User: The target is nitrilotriacetate monooxygenase component B from Leptospiraceae.

Target sequence: MPFSADEFKNSLSHFASGVTVVTFSDTTRAGGLTVSSFSSLSLDPPLVLFNLQKNIASHDPLLASGLFTVNILSSDQQELSNQFASGKIDKHELIQKLACDLGHNGAPFLNGTLARIECELEKQVDGGDHTIVIGRVLFAISDDSKRPLLYYRRNYYNI

Starting nanobody, numbered sequentially along the chain: QVQLVESGGGLVQAGGSLRLSCAASGSTFIILIMGWYRQAPGKQRDFLAVITYSGYTYYADSVKGRFTISRDNAKNTAYLQMNSLKVEDTAVYYCAARLNDKILDGYWGQGTQVTVSS

Predicted structure:
């Protein structure tokens, strides 16, 4: 009967996943954040989703951007994951330093990734302390020469 | 090069309505996203609303329910319908757009004055 938030978080950490960084821009600034809650949703129409924490600096700017890239990280990109997860790093400056190119949708993307999925924002749905962001896929590409960055029990792994 | 021209500004009494237009002209392009911003004297430029090519919209909390953004893709024009105007809505209103030309900062219009009197 008693709910434990610690046991819930511990149980969730046992679900191994890839790692994504969502990158976006508006007419004044670019941004990005590390997201492990990425999921496919639909093939027709082509949709993906991820969960966006409401009380972070990137929340409103991402939703206002209307266009974003899901960057699926490769095994050698652990540092990018850490940088985009940090609240202490200016993501606009980071994207400029990385010299990110712009995708077909006009949003920045990270080079050297395992895959990228370029989206237009389709819908946002309230999910408690998160917003569910649903993206309509405009373009997707992968690099079969790369290996994934994995996340399991709060540690990074490779295969 | 691409130019954005706002129109429809002017003087209006509080409680009234105005419709702003932003027309884009220039070379062949697709406007991926269009948005509206405003700047009151001595203040920072504030975000108001955006609309994507397919019609997704997002609004700042300060104007949600009173302002409506729309676009006509065939005319490369965005509109801002402003209802229930307040004196605090007095500002220069700017249109902005990002195109399929891979210019991150996009393009800005010159602005149109909106003045709301009590």
């Amino acid at each position: 009967m008693p709910f434990s938030a610690d046991e819930f978080k511990n149980s969730l950490s046992h679900f191994a996943s890839g790692v994504t960084v969502v990158t976006f821009s508006d007419t004044t600034r670019a941004g990005g954040l590390t997201v492990s809650s990425f999921s496919s949703l639909s093939l027709d129409p082509p949709l993906v989703l991820f969960n966006l924490q409401k009380n972070i600096a990137s929340h409103d700017p991402l939703l206002a951007s209307g266009l974003f890239t899901v960057n699926i990280l490769s095994s050698d990109q652990q540092e990018l994951s850490n940088q985009f997860a940090s609240g202490k790093i200016d993501k606009h400056e980071l994207i400029q330093k990385l010299a990110c190119d712009l995708g077909h949708n006009g949003a920045p993307f990270l080079n050297g990734t395992l895959a990228r999925i370029e989206c237009e924002l389709e819908k946002q749905v309230d999910g408690g302390d998160h917003t569910i962001v649903i993206g309509r896929v405009l373009f997707a590409i992968s690099d079969d020469s790369k290996r994934p960055l994995l996340y399991y029990r709060r540690n990074y792994y490779n295969i | 090069q691409v130019q954005l021209v706002e129109s429809g500004g002017g003087l209006v009494q509080a409680g009234g309505s105005l419709r702003l237009s932003c027309a884009a002209s220039g070379s062949t392009f697709i406007i991926l996203i269009m948005g509206w911003y405003r700047q009151a004297p001595g203040k920072q430029r504030d975000f108001l609303a955006v609309i994507t090519y397919s019609g997704y919209t997002y609004y700042a909390d300060s104007v949600k329910g009173r302002f409506t953004i729309s676009r006509d893709n065939a005319k490369n024009t965005a509109y801002l319908q402003m209802n229930s105007l307040k004196v605090e809505d007095t500002a220069v209103y700017y249109c902005a757009a990002r195109l399929n030309d891979k210019i991150l900062d996009g393009y800005w219009g010159q602005g149109t004055q909106v003045t709301v009197s009590s």

Each effect is judged from a predicted interface, so structures and outcomes alike are computed, not measured.

Is Tyr56Asn with Asp105Leu favourable or unfavourable for binding?

Advisor: Strongly unfavourable, by prediction. In the binder's CDR2, Tyr56 hydrogen-bonds to the target's Leu63 backbone and Gln124 while resting against Gly66 and Leu121. Asp105, in CDR3, only grazes target Thr27. The variant cannot be placed reliably, plausibly because asparagine lacks the ring's reach and surface. The starting design remains the running best.

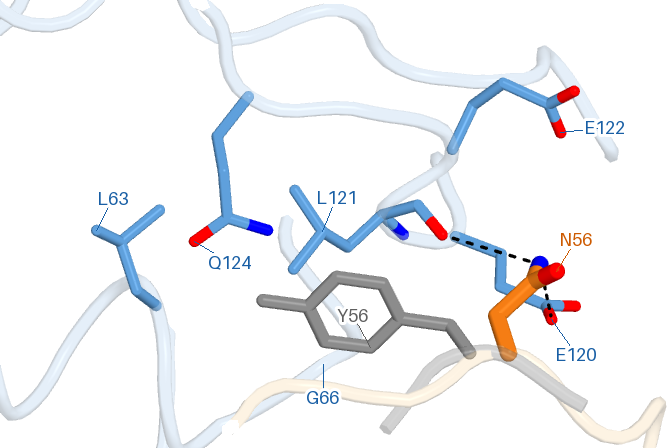
Tyr56Asn near target Leu63 and Gln124, with the old side chain gray, the new one orange and target residues blue. The close-ups each come from a single predicted structure, whose polar contacts are dashed; some don't hold up in repeat predictions, and the text doesn't count them.

User: Is Tyr56Asn with Arg98Tyr and Lys102Trp beneficial, detrimental or neutral?

Advisor: Highly detrimental in the prediction. Besides losing Tyr56, this step replaces CDR3's Arg98, which hydrogen-bonds to target Ser25 and the Gly106 backbone, and Lys102, which lies against target Leu102. No dependable pose emerges, and the blame cannot be divided.

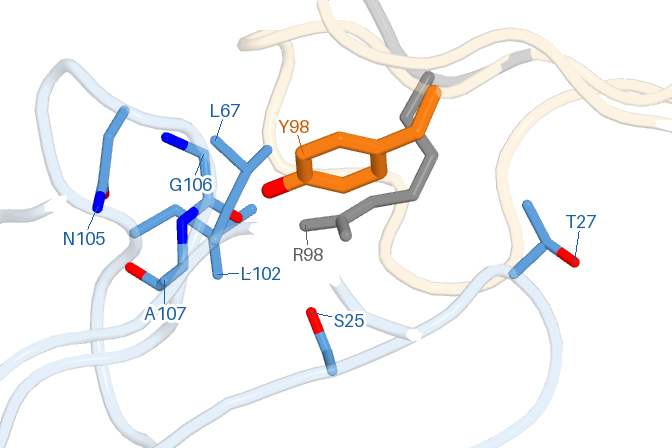
Arg98Tyr laid onto the earlier pose, near target Ser25, Thr27 and Gly106.

User: If Leu32Ala, Ile33Leu and Arg98Tyr were made, would binding suffer?

Advisor: Yes, predicted binding suffers badly. In CDR1, Leu32 skims the target and Ile33 sits against target Leu67. The variant finds no convincing position even with its Tyr56 intact. Tyrosine probably cannot reproduce arginine's spread of hydrogen-bond donors, although the CDR1 mutations may contribute.

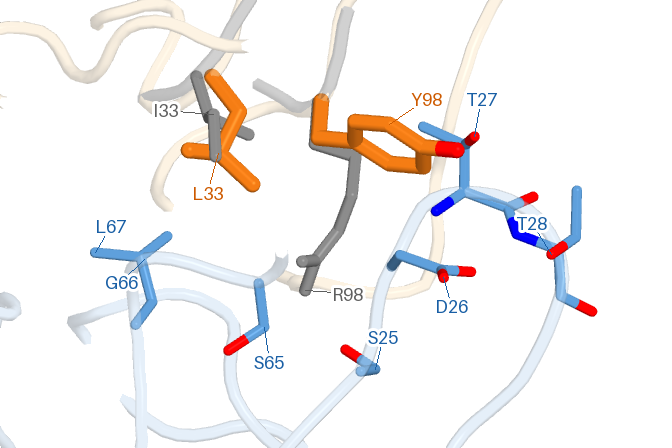
Arg98Tyr and Ile33Leu laid onto the earlier pose, near target Ser25 and Leu67.

User: Does Val50Ile with Leu104Lys undermine what the running best does well?

Advisor: Yes, it undermines the modelled binding. Binder position 50, in CDR2, still meets target Ala64, and position 104, in CDR3, still meets target Leu102. Other contacts come and go, including a lost hydrogen bond from binder Thr52 to target Glu120. Extra bulk, or a charge beside leucine, may shift the fit.

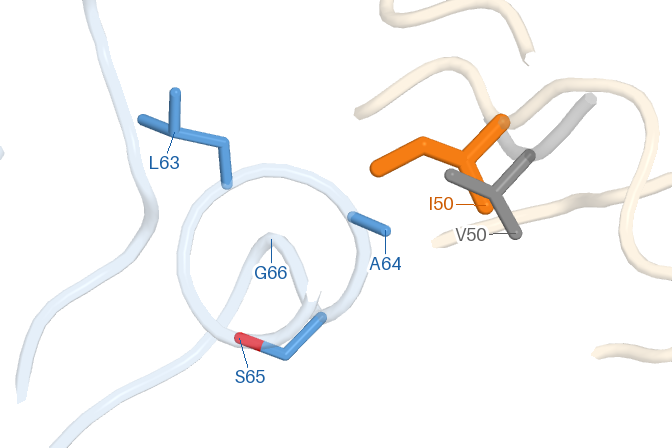
Val50Ile beside target Ala64.

User: If we swap in Thr52Ser, Tyr56Pro and Asp105Glu, does the binder hold on any differently?

Advisor: Yes, it is predicted to hold less well. In CDR2, Ser52 keeps threonine's hydrogen bond to target Glu120 but loses the packing against Gly66. Pro56 touches target Glu122 without supplying tyrosine's hydrogen bonds, and Glu105 finds no lasting partner. The thinner CDR2 contact is the likely cost.

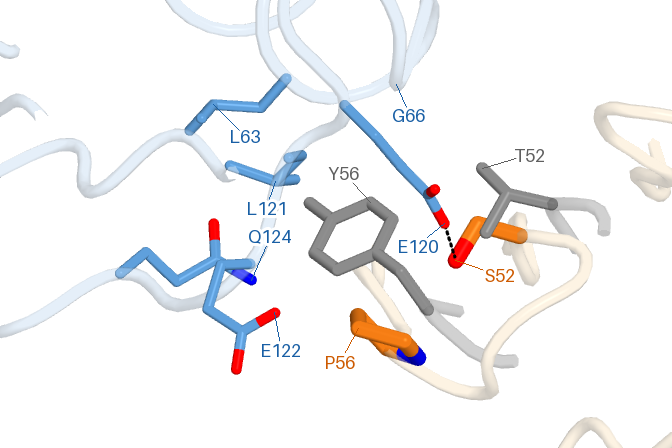
Tyr56Pro and Thr52Ser near target Gly66, Glu120 and Glu122.

User: Would you expect Ser54Ala with Tyr56Leu to loosen the hold?

Advisor: Yes, the expected hold is far looser. CDR2's Ser54 hydrogen-bonds to target Glu120 through its backbone and its hydroxyl. Alanine lacks that hydroxyl, and leucine cannot replace tyrosine's polar contacts, which together may explain why no clear pose is found.

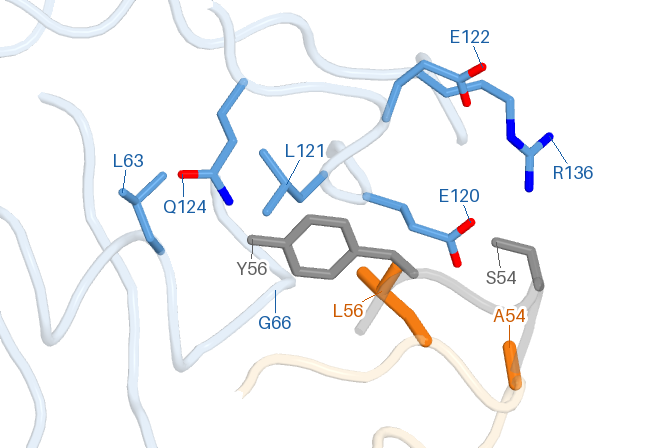
Tyr56Leu and Ser54Ala near target Leu63, Glu120 and Gln124.

User: Is Tyr56Arg with Tyr58Leu favourable or unfavourable?

Advisor: Very unfavourable, as modelled. Tyr58, also in CDR2, hydrogen-bonds to target Asp60 and covers Leu63 and Ala64. With both tyrosines gone, the binder's placement is uncertain. Arginine's length and leucine's hydrophobicity seem a poor substitute for rings tipped with hydroxyls.

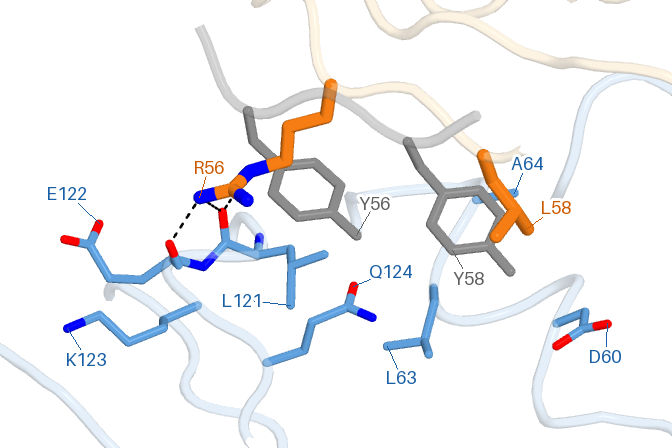
Tyr56Arg and Tyr58Leu near target Asp60, Leu63 and Ala64.

User: Which label fits Tyr56Ser, Tyr58Ile and Leu104Thr: beneficial, detrimental or neutral?

Advisor: Detrimental, by a wide computed margin. The same tyrosines go, and the binder's leucine against target Leu102 becomes smaller and more polar. There is no trustworthy pose to inspect, but lost packing and hydrogen bonds are a reasonable guess.

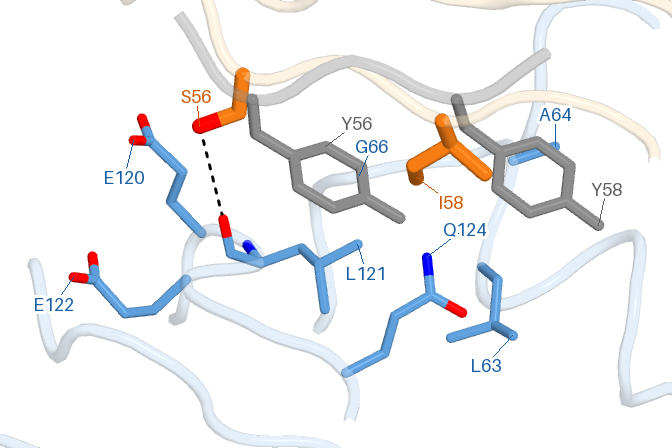
Tyr58Ile and Tyr56Ser near target Leu63, Ala64 and Gln124.

User: Would binding suffer with Ser54Thr and Tyr56Asp?

Advisor: Yes, severely, according to the prediction. Threonine retains a hydroxyl, but aspartate removes the ring and would bring negative charge near target Glu120 and Glu122. Any repulsion is conjecture without a settled pose, and variants with uncharged replacements for Tyr56 also fare poorly.

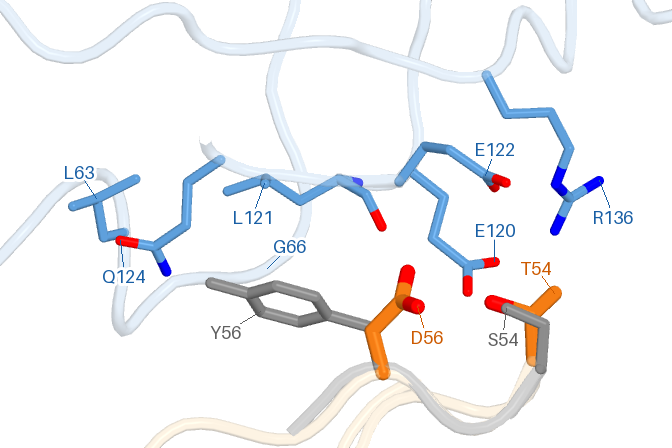
Tyr56Asp and Ser54Thr laid onto the earlier pose, near target Glu120 and Glu122.

User: Does Thr52Asp with Ile103Lys undermine the running best?

Advisor: Yes, it greatly undermines predicted binding. Binder Thr52 hydrogen-bonds to target Glu120, whereas CDR3's Ile103 only brushes target Leu102. The variant has no reliable placement, and the likelier cause is an aspartate facing the like-charged glutamate.

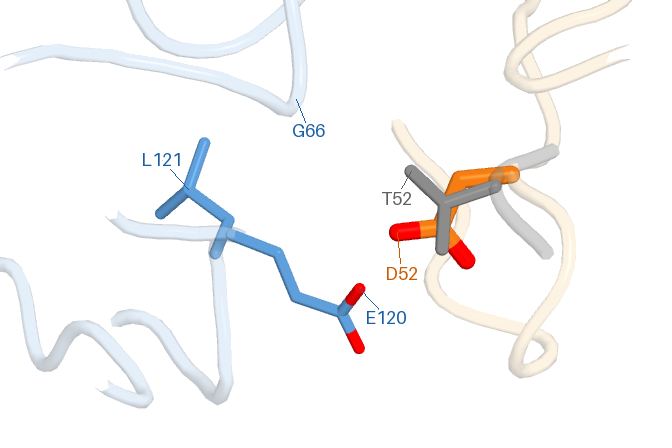
Thr52Asp near target Gly66 and Glu120.

User: With Ile30Ser, Met34Ala and Lys102Gly, does the binder hold on any differently?

Advisor: Not really; the computed hold is about the same. CDR1's Ile30 and Met34 have no consistent target contact to lose, and Gly102 keeps only a trace of lysine's contact with target Leu102. Binder Arg98 also loses its hydrogen bonds to target Ser25, suggesting that these are dispensable here. The mutations are not kept.

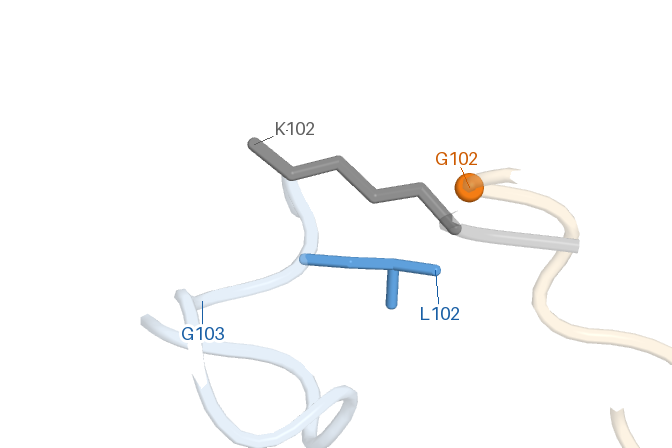
Lys102Gly beside target Leu102 and Gly103.

User: Would you expect Ile33Ala with Lys102Arg to loosen the hold?

Advisor: No, the predicted hold tightens, and this becomes the running best. Ala33 touches target Leu67 more lightly than isoleucine does, while Arg102 trades lysine's packing for glancing contact along target Leu102, Gly103 and His104. These contacts do not explain the gain, and neither mutation can be credited alone.

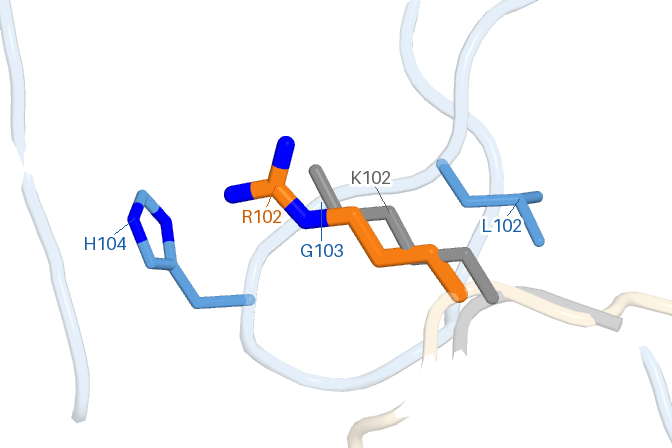
Lys102Arg beside target Leu102, Gly103 and His104.

User: Is adding Asn100Ser and Ile103Thr favourable or unfavourable?

Advisor: Neither; it looks neutral in the prediction. In CDR3, Ser100 loses asparagine's faint contact with target His104, and Thr103 skims target Leu102 as isoleucine does. Both positions seem peripheral, and the running best stays unchanged.

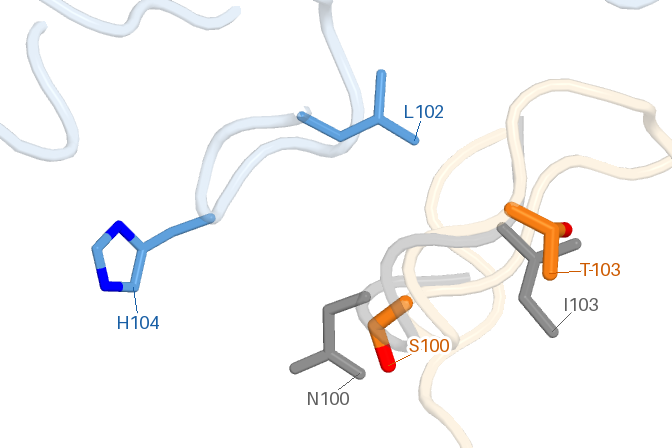
Ile103Thr and Asn100Ser near target Leu102 and His104.

User: Is Leu32Val with Arg98Tyr beneficial, detrimental or neutral?

Advisor: Sharply detrimental, as computed. In the running best, Leu32 rests on target Leu67 and Asn105, which valine may be too short to reach. As in the earlier steps containing Arg98Tyr, no credible pose appears, suggesting that a rigid ring does not suit the site where arginine meets the target's backbone.

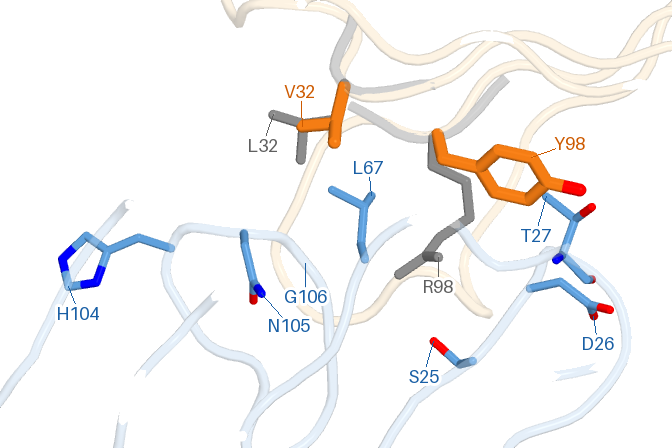
Arg98Tyr and Leu32Val laid onto the earlier pose, near target Ser25, Leu67 and Gly106.

User: If Leu32Trp and Arg98Lys were made, would binding suffer?

Advisor: Yes, modelled binding suffers. Yet Trp32 keeps leucine's partners and adds packing with target Leu138 and a hydrogen bond to the His104 backbone. Lys98 still bonds to target Ser25 and Gly106, but loses the Ser25 backbone bond and the packing against Asp26 and Thr27. Lysine may fit less well than arginine's broad tip, or tryptophan may crowd the site; the contacts do not decide it.

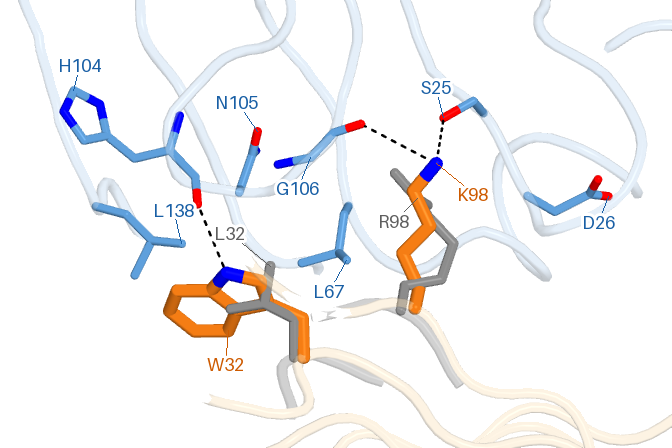
Arg98Lys and Leu32Trp near target Ser25, His104, Gly106 and Leu138.

User: Does Gly55Arg with Ala97Asp undermine the running best?

Advisor: Yes, predicted binding falls steeply. CDR2's Gly55 only grazes target Glu120, and CDR3's Ala97 target Thr27, so lost contacts hardly explain why the variant cannot be placed. Glycine may permit a tight turn, and aspartate may disturb the base of CDR3.

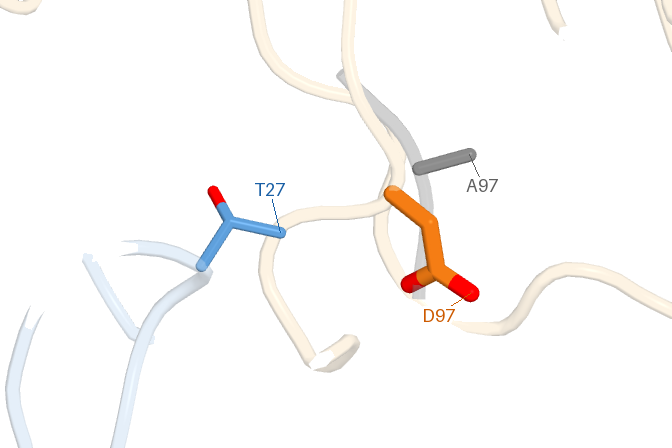
Ala97Asp laid onto the earlier pose, near target Thr27.

User: If we swap in Ser54His, Ala96Gln and Asn100Ser, does the hold change?

Advisor: Yes, the binder is predicted to hold on better, and all three enter the running best. His54 preserves serine's hydrogen bonds to target Glu120 and adds packing against Glu120 and Arg136. In CDR3, Gln96 touches target Thr27 more lightly than alanine does, while Ser100 settles against target His104. A ring that both bonds and packs is an appealing explanation, but this step does not isolate it.

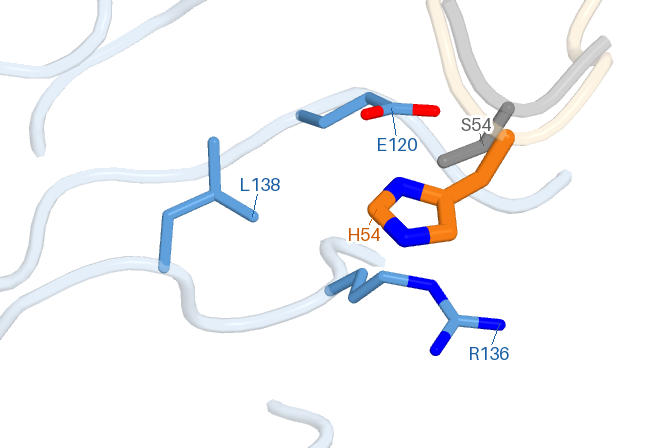
Ser54His near target Glu120 and Arg136.

User: Would you expect Ile103Thr with Asp105Gly to loosen the hold?

Advisor: No, it tightens in the prediction, and both are carried forward. Thr103 stays in light contact with target Leu102 and now brushes Gly106, while Gly105, like aspartate, scarcely meets target Thr27. Elsewhere, binder Leu32, Tyr56 and Arg98 gain packing against target Leu138, Glu122 and Ser65 respectively, though other contacts lapse, including Arg98's bond to the Ser25 side chain. The benefit may be indirect, with CDR3 settling differently.

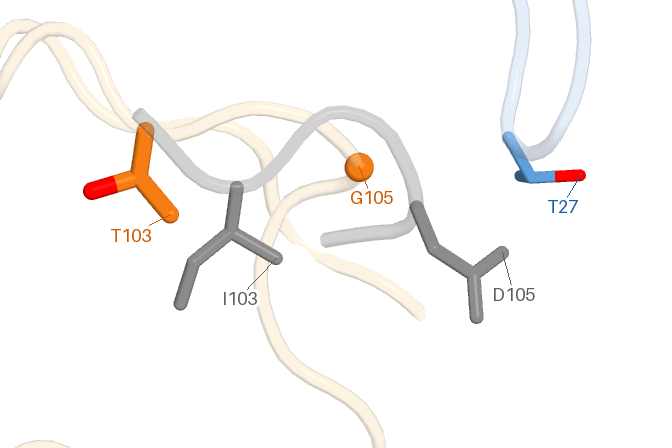
Ile103Thr and Asp105Gly with target Thr27.

User: Which design is best overall?

Advisor: The one carrying Ile33Ala, Ser54His, Ala96Gln, Asn100Ser, Lys102Arg, Ile103Thr and Asp105Gly. Its interface is modelled with confidence, and its predicted binding is far better than the starting design's.

Its sequence: QVQLVESGGGLVQAGGSLRLSCAASGSTFIILAMGWYRQAPGKQRDFLAVITYHGYTYYADSVKGRFTISRDNAKNTAYLQMNSLKVEDTAVYYCQARLSDRTLGGYWGQGTQVTVSS

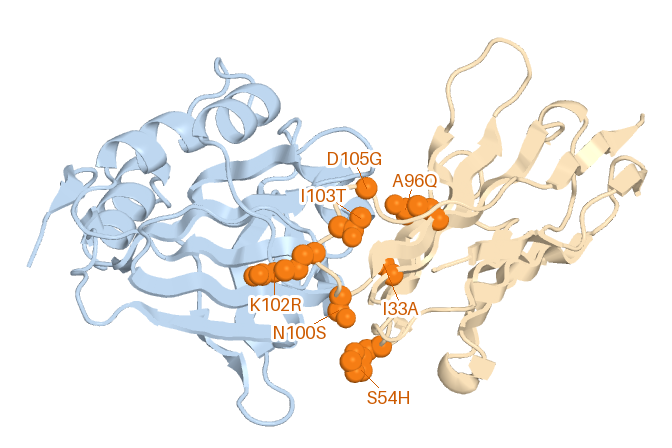
The final complex, with the target pale blue, the binder pale orange and side chains that differ from the start as orange spheres.

User: What does this target want from a binder?

Advisor: The predictions favour a CDR2 that combines hydrogen bonding with packing. That means uncharged donors facing target Glu120, here Thr52 and His54, with Tyr56 bridging the target's Leu63 backbone and Gln124, and Tyr58 covering target Leu63 and Ala64.

In CDR3 they favour Arg98, which in the final design bonds to the backbone of target Ser25 and Ser65. Arg102 lies along the target's Leu102 to His104 loop, and small residues are accommodated at binder positions 100, 103 and 105. Hydrophobic contacts complete the interface: Leu32 on target Leu67 and Leu138, Phe47 and Val50 on target Ala64, Leu104 on target Leu102, and framework Tyr37 and Trp108 on target Thr27.

Because every step combines mutations, these preferences are inferences. The predictions argue most consistently against replacing the binder's Tyr56 or Arg98. On thinner evidence, they also discourage removing the ring at 58, placing an acid at 52, and introducing charged residues at Gly55 and Ala97 together.